# Fitting a minibinder to a DUF2141 domain-containing protein

A protein surface made largely of loops poses a double problem of recognition. Its exposed nonpolar side chains need to be covered, while the backbone groups between them need hydrogen-bond partners once water is displaced. The target here, a DUF2141 domain-containing protein from Oceanicaulis, offers such a site, rich in phenylalanine, methionine and proline.

Target sequence: MLLSLIAALGSVSVTVSTPNPEGDMYVSICSEDTFLSGACEHGLRRAATAEDVFVFDDVPAGQWAVQVWRDPEGDGEMRTMAFGIPAEPVVISNDPPMNFGPPRFRDAAVTVGEAGVELELSIR

Starting minibinder, 85 residues: GIYLDENDLWIIYFVLRENGVSVAPNKFYFQNPENIDEDADLDDVEEIIRMLKDYLRRTSDPELRRRLRAIIRKLEEYLRRKRAQ

Here is the predicted structure of the unmutated complex.
């Protein structure tokens, strides 16, 4: 019999505000392996409003980064600028610093436990 | 084409973000750079050069200044080539 870890589950509540409630709002909860990718383990998408609450009910206990992305045109395409640089509004939990390199997962992560976690993020 | 390595792209991203441009840090994009040639908007390239030069004037770290100058040279060469076509 393989030893298994039974992960507790927690709720993650993300309040997102924007002065530009146009297009779609995407909220993602990402592990270290999926951090800064388009393929995170948990995600919700809704039409953008000035303020909304995104609730994820069954997130395994552990370290997670929350990424919020707004698609201003609502077409599901990531806008790019010169050289393919992704040019869409994004914010990340804990507003991790950047020192001329990618933000680190450890600086973005929040701890999810059975008590859950509540975050407030503002995005352009 | 133009070759911008991962470090070049992160510096450009940082400078854009410091200038209020909405940009997303995408791990796949920054770790797998490719030559980017035919679809670059030359007005965007000019604006990126302007922002990099402005940031260069405001930083004193010698290594960062060297990297900024190198990126600016690549972008200016790209502009020169595209405008001669």
């Amino acid at each position: 019999m393989l030893l298994s870890l039974i992960a507790a589950l927690g709720s993650v509540s993300v309040t997102v505000s924007t002065p530009n409630p146009e297009g779609d709002m995407y909220v993602s909860i990402c592990s270290e392996d999926t951090f800064l990718s388009g393929a995170c383990e948990h995600g919700l998408r809704r039409a953008a409003t000035a303020e909304d609450v995104f609730v994820f009910d069954d997130v395994p206990a552990g370290q997670w980064a929350v990424q919020v992305w707004r698609d201003p045109e609502g077409d599901g395409e990531m806008r790019t600028m010169a050289f393919g640089i992704p040019a869409e509004p994004v914010v990340i939990s804990n507003d991790p610093p950047m020192n001329f390199g990618p933000p680190r997962f450890r600086d973005a992560a929040v701890t999810v436990g059975e008590a859950g976690v509540e975050l407030e993020l503002s995005i352009r | 084409g133009i070759y911008l390595d991962e470090n070049d792209l992160w510096i450009i991203y940082f400078v854009l973000r410091e200038n209020g441009v909405s940009v997303a840090p995408n791990k796949f994009y920054f770790q797998n750079p490719e030559n980017i040639d035919e679809d670059a908007d030359l007005d965007d390239v000019e604006e990126i050069i302007r922002m990099l030069k402005d940031y260069l004037r405001r930083t004193s770290d010698p290594e960062l200044r060297r990297r900024l100058r190198a990126i600016i040279r690549k972008l200016e060469e790209y502009l020169r080539r595209k405008r001669a076509q």

In the starting complex, the binder's loops and its third and fourth helices gather around target F83, while its first, third and fourth helices meet target F100. Binder residues S22 to Y29 run past target P86, V90 and L36.

All structures and outcomes described here come from computational prediction and assessment of the interface, not from measurement. Each round makes one mutation in the current lead, the best design so far, and is judged against it.

## Round 1: I48V

With I48V in its third helix, the design is predicted to bind worse. Isoleucine rests against target F83, whereas the valine variant cannot be placed reliably on the target. Valine keeps the branched shape but is a carbon shorter, which may loosen the enclosure around the aromatic ring.

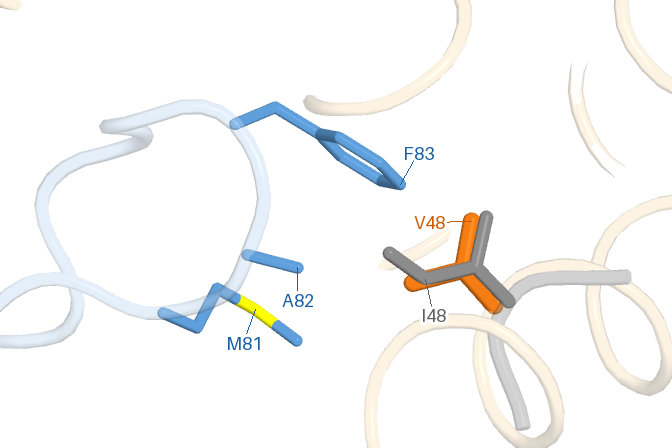
I48V beside target M81, A82 and F83, with the old side chain in gray, the new one in orange and target residues in blue. These views use one predicted model apiece and draw its polar contacts as dashes; the text counts only contacts that most of the models share.

## Round 2: K27L

K27L, in the second helix, is predicted to weaken binding. Lysine lies against target L36, and their backbones share a hydrogen bond. With leucine, the arrangement of the complex becomes uncertain. Since leucine could make the same backbone bond, the loss probably reflects the reach or charge of the lysine side chain.

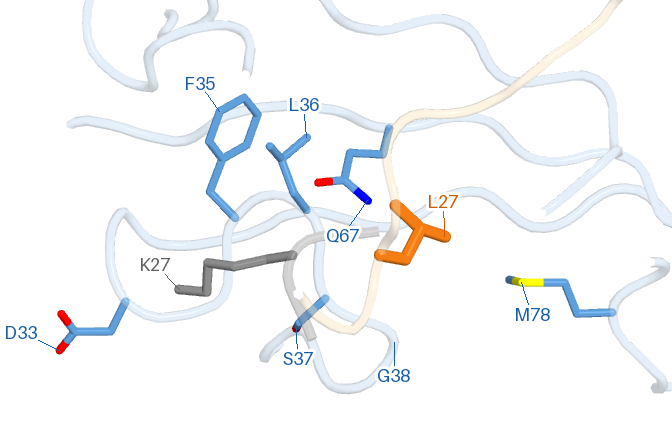
K27L, laid onto the earlier design's pose, near target residues including D33, F35 and L36.

## Round 3: Y55R

The Y55R variant is predicted to bind about as well as the current lead, which stays in place. Arginine takes over tyrosine's contact from the third helix to target F100, and binder D44 gains a contact with target M81. Arginine's methylenes and flat guanidinium group can plausibly stand in for a ring here.

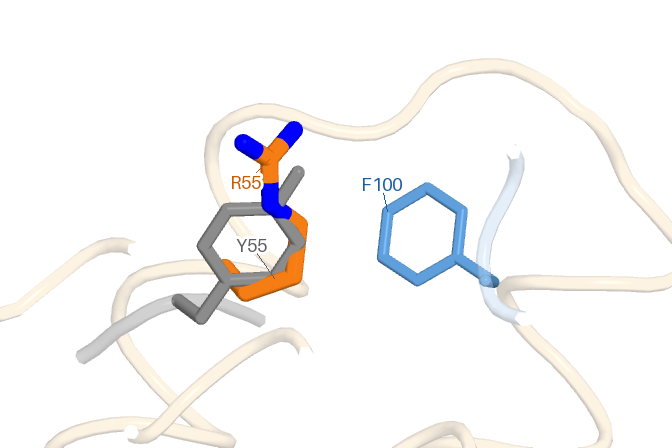
Y55R next to target F100.

## Round 4: L16I

L16I gives a design that is predicted to bind far worse. From the first helix, leucine touches target M81 and I85, but no dependable binding mode emerges for isoleucine. The two are isomers, so shape is the likely cause: branching next to the backbone redirects the bulk and suits a helix less well.

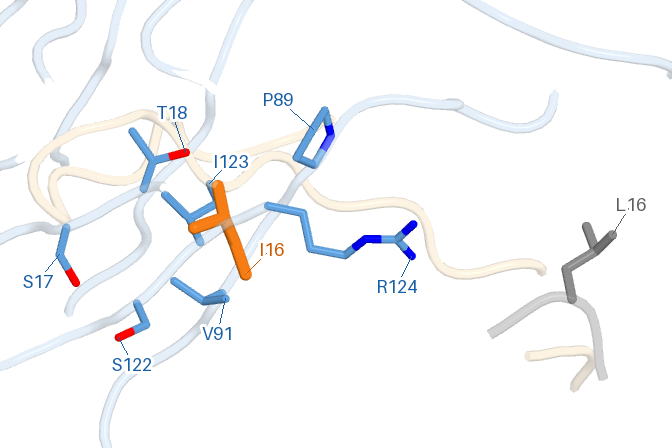
L16I, superimposed on the earlier design's pose, with target residues including P89, V91 and R124.

## Round 5: K27E

Predicted binding is worse with K27E. The lysine's packing and backbone bond with target L36 give way to a poorly defined complex. Glutamate shortens the side chain and reverses its charge near target E32 and D33, so repulsion may add to the cost of losing lysine.

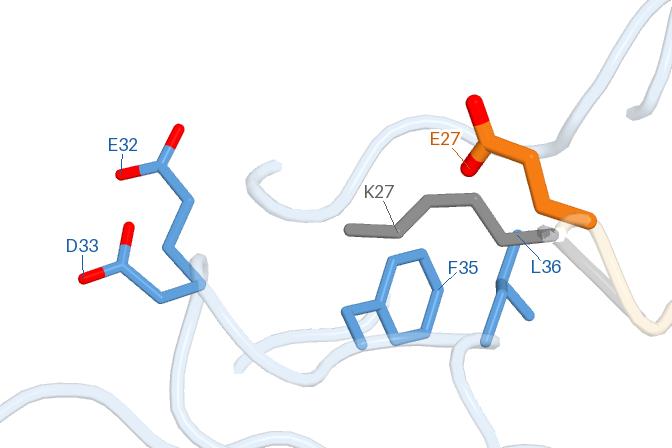
K27E with target E32, D33, F35 and L36.

## Round 6: R17Y

Carrying R17Y in its first helix, the binder is predicted to bind worse. Arginine forms a salt bridge with target D95 and leans on target M98, while the tyrosine's contacts cannot be assigned with confidence. Either the lost charge or the stiff ring could be responsible, and this mutation does not separate them.

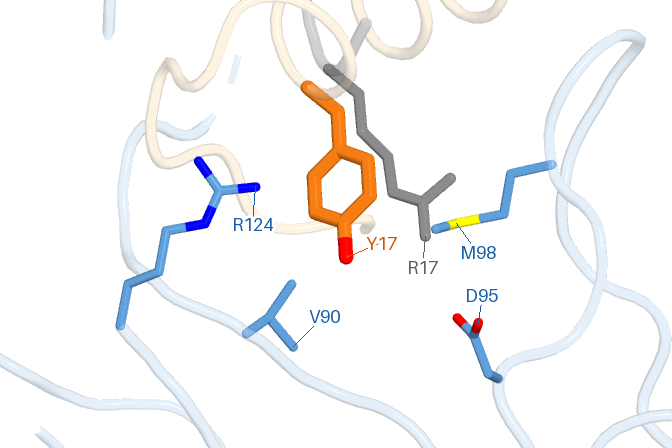
R17Y among target V90, D95, M98 and R124.

## Round 7: N26E

The loop mutation N26E is predicted to make binding much worse. Asparagine only grazes target L36, M78 and P86, yet the glutamate variant has no trustworthy placement. Such light contacts do not explain so large a loss. Asparagine may help shape the turn into the second helix, as it often does in proteins.

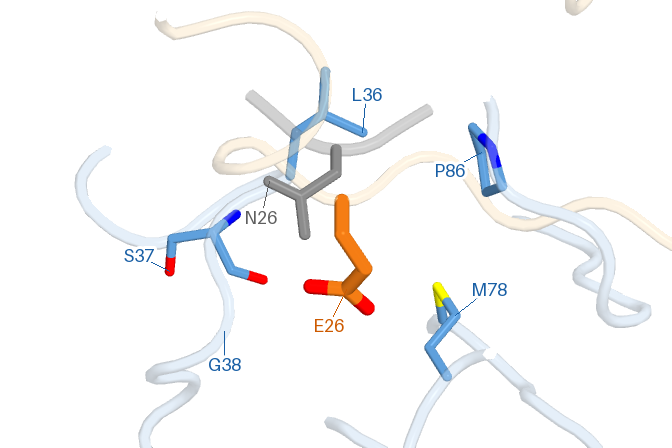
N26E near target L36, S37, G38, M78 and P86.

## Round 8: V45W

After V45W, the design is predicted to bind worse. Valine, in the third helix, is part of the wall around target F83, and with tryptophan the docking becomes unreliable. The much larger indole probably takes up space needed by the target's ring or by neighboring binder side chains.

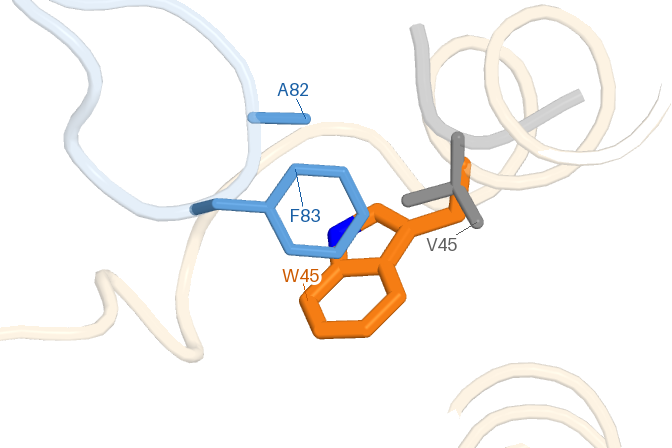
V45W beside target A82 and F83.

## Round 9: L64F

L64F leaves predicted binding essentially unchanged and is not kept. Like leucine, phenylalanine reaches target F100 from the fourth helix. Binder Y55 loses its own contact with that ring, while binder A24 picks up target M78. The extra bulk seems to redistribute the packing without improving it.

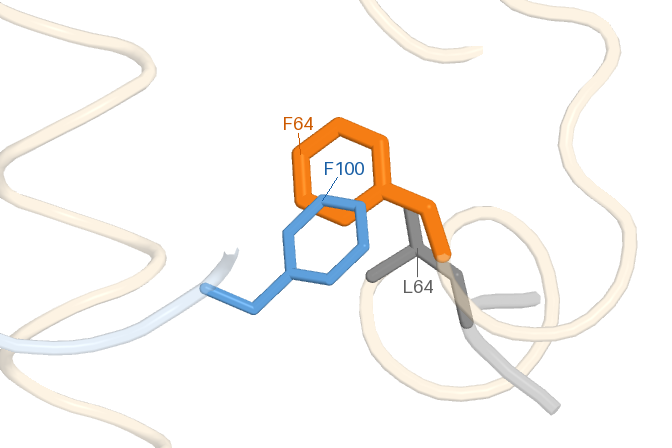
L64F alongside target F100.

## Round 10: I12F

The I12F variant is predicted to bind worse than the current lead. Isoleucine in the first helix meets target I85, but where the phenylalanine variant sits is unclear. Both side chains are hydrophobic, which suggests that a broad, rigid ring is a poor match for the available space.

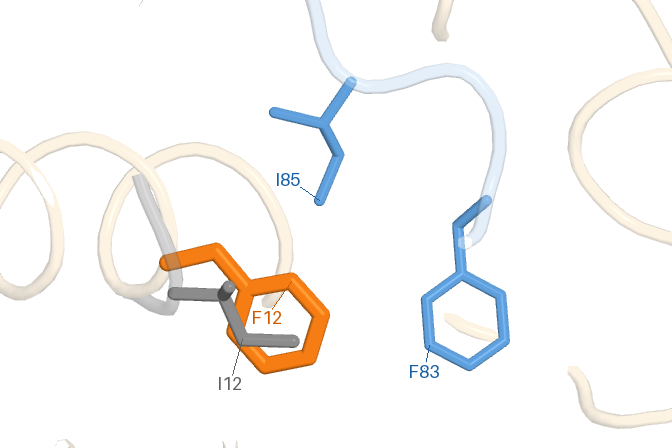
I12F with target F83 and I85.

## Round 11: P25F

Binding is predicted to suffer with P25F. The loop proline nestles against target V90 and P103, and its replacement yields no convincing complex. Phenylalanine both frees the backbone and adds bulk, and either change might disturb the adjacent backbone hydrogen bond between binder A24 and target P86.

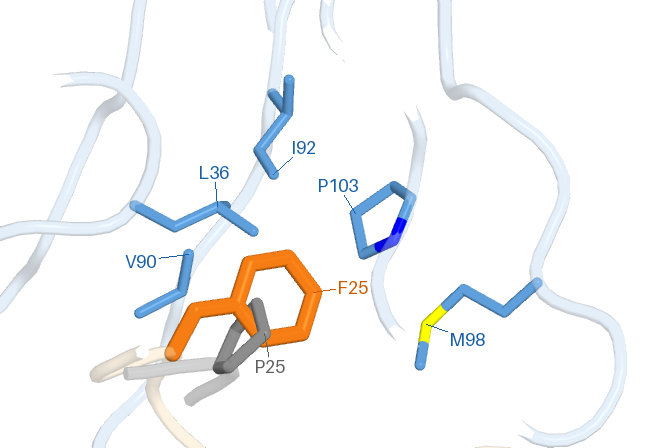
P25F among target L36, V90, I92, M98 and P103.

## Round 12: K27I

With K27I, the design is predicted to bind worse, leaving the starting sequence as the current lead. The variant's position is too uncertain to tell whether the contacts with target L36 survive. Leucine, glutamate and isoleucine all fall short here, pointing to a need for lysine's long chain and positively charged, hydrogen-bonding tip.

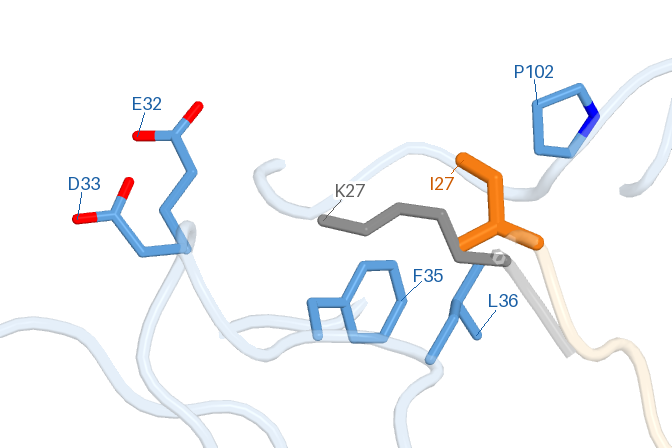
K27I near target E32, D33, F35, L36 and P102.

## Round 13: F14T

The F14T variant is predicted to bind better and becomes the current lead. Phenylalanine in the first helix simply lies against target F100. Threonine retains that contact and adds hydrogen bonds to the backbone of target M98 and F100. Binder W10 also reaches target F100, while binder R17 loses its salt bridge to target D95.

A small hydroxyl-bearing residue appears to suit this loop because it satisfies backbone groups that a phenyl ring can only cover. The net gain also suggests that the salt bridge is dispensable in this setting.

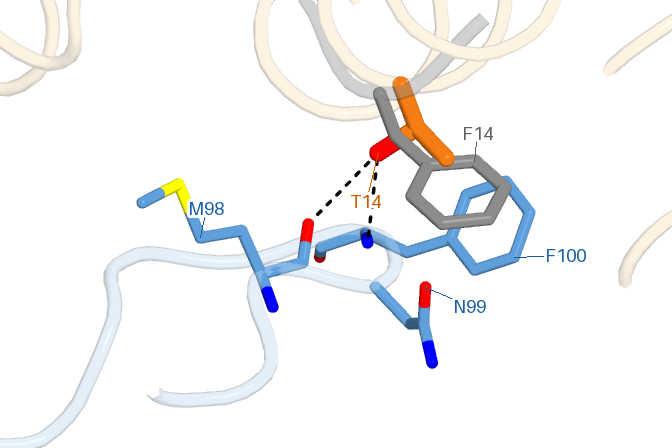
F14T beside target M98, N99 and F100.

## Round 14: E34V

E34V makes no appreciable difference to predicted binding and is not carried forward. Neither glutamate nor valine keeps a lasting contact with the target from this loop position, which probably explains why so marked a chemical change is tolerated.

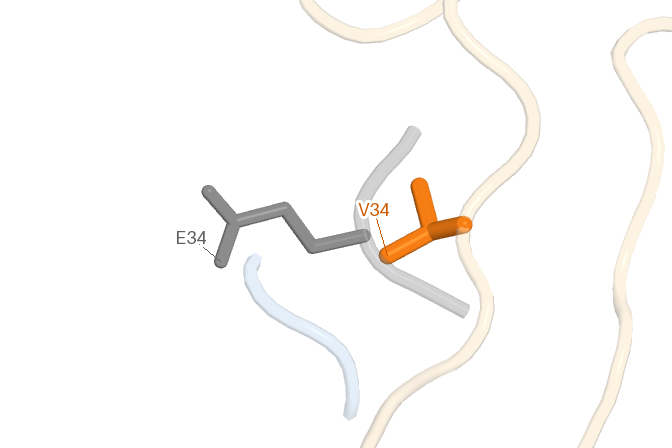
E34V, with no target residue close enough to be drawn.

## Round 15: D44E

Adding D44E gives a design that is predicted to bind better, and it takes over as the current lead. Aspartate in the third helix touches target A82. Glutamate instead lies along target M81 and hydrogen-bonds to the backbone of target A82. The charge is the same, so the benefit likely comes from the reach of the extra methylene.

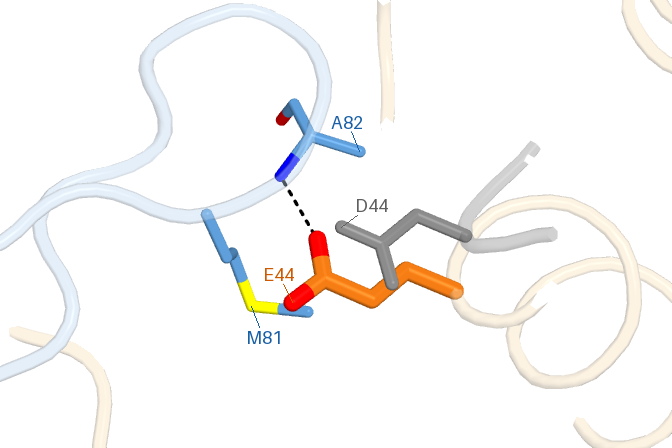
D44E with target M81 and A82.

## Round 16: F28D

F28D is predicted to improve binding and joins F14T and D44E in the current lead. Phenylalanine in the second helix presses on target S37, whereas aspartate only brushes target S37 and G38. Elsewhere, binder D37 gains a backbone-to-backbone hydrogen bond with target F83, and binder I48 meets target M81. Binder P25 loses contact with target M98, as does binder K27 with target S37.

The benefit may therefore be indirect: removing a bulky ring from a small polar patch could let the binder settle more favorably elsewhere.

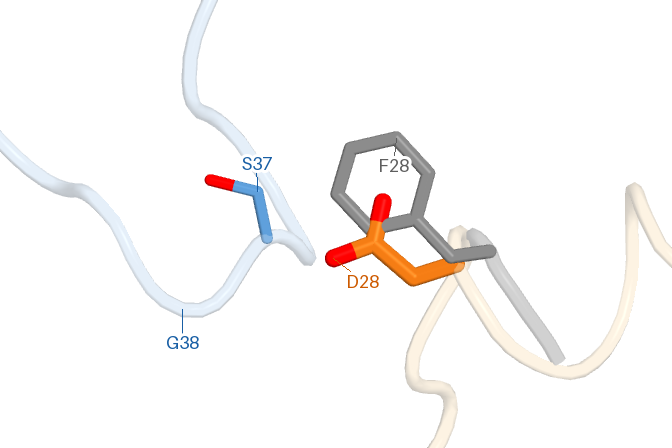
F28D next to target S37 and G38.

## Round 17: V45I

The V45I variant is predicted to bind far worse and is set aside. Isoleucine touches target F83 just as valine does, but the backbone bond between binder D37 and target F83 disappears. So do the contact of binder A40 with target A82 and the hydrogen bond from binder K27 to the backbone of target D33.

Together with V45W, this suggests a tight space where even one added carbon can shift the partners. Size alone, however, does not explain why the loss is so large.

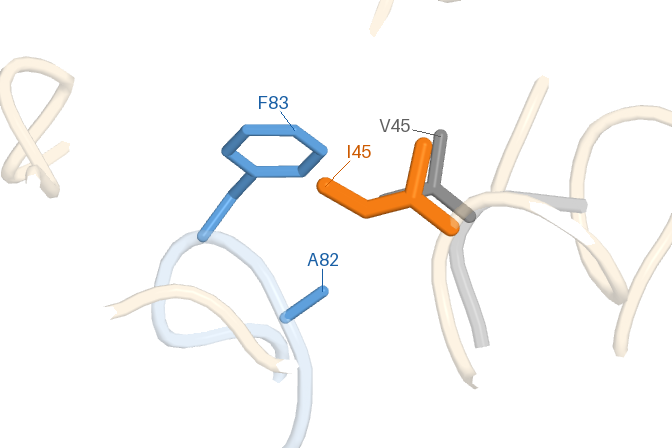
V45I beside target A82 and F83.

## The resulting design

The best design overall is that of round 16, carrying F14T, F28D and D44E. It is predicted to bind far better than the start, and its interface is modelled with confidence.

Final sequence: GIYLDENDLWIIYTVLRENGVSVAPNKDYFQNPENIDEDADLDEVEEIIRMLKDYLRRTSDPELRRRLRAIIRKLEEYLRRKRAQ

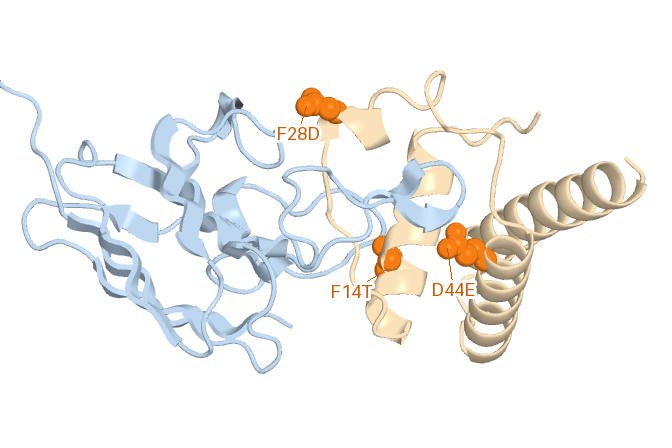
The whole final complex, with the target in pale blue, the binder in pale orange and the side chains changed by F14T, F28D and D44E as orange spheres.

## What this target wants from a binder

The predictions favor a closely fitted, largely nonpolar enclosure for target F83, built from binder I2, L4, Y29, A40, V45, L75 and Y78. Next to it, binder L16 covers target M81 and I85, and binder I48 also meets target M81. Shape matters here: among the binder residues compared, the preferences are isoleucine at 12 and 48, leucine at 16 and valine at 45.

Target F100 is covered by binder W10, I11, T14, Y55 and L64. This region looks more forgiving, since the starting binder accepts arginine at 55 or phenylalanine at 64. At binder position 14, threonine is favored over phenylalanine, although the hydrogen bonds it makes on introduction are not evident in the final complex.

The target's exposed backbone calls for well-placed polar partners. The backbones of binder A24, K27 and D37 pair with target P86, L36 and F83, respectively. Among binder side chains, K27 reaches the backbone of target D33 and F35, Y29 that of target F83, and E44 that of target A82.

On the binder, the predictions argue against the tested replacements of R17, P25, N26 and K27, against aromatic bulk at 12, 14, 25, 28 and 45, and against assuming that similar aliphatic residues are interchangeable. They favor snug hydrophobic packing bordered by polar groups that can reach the target's backbone.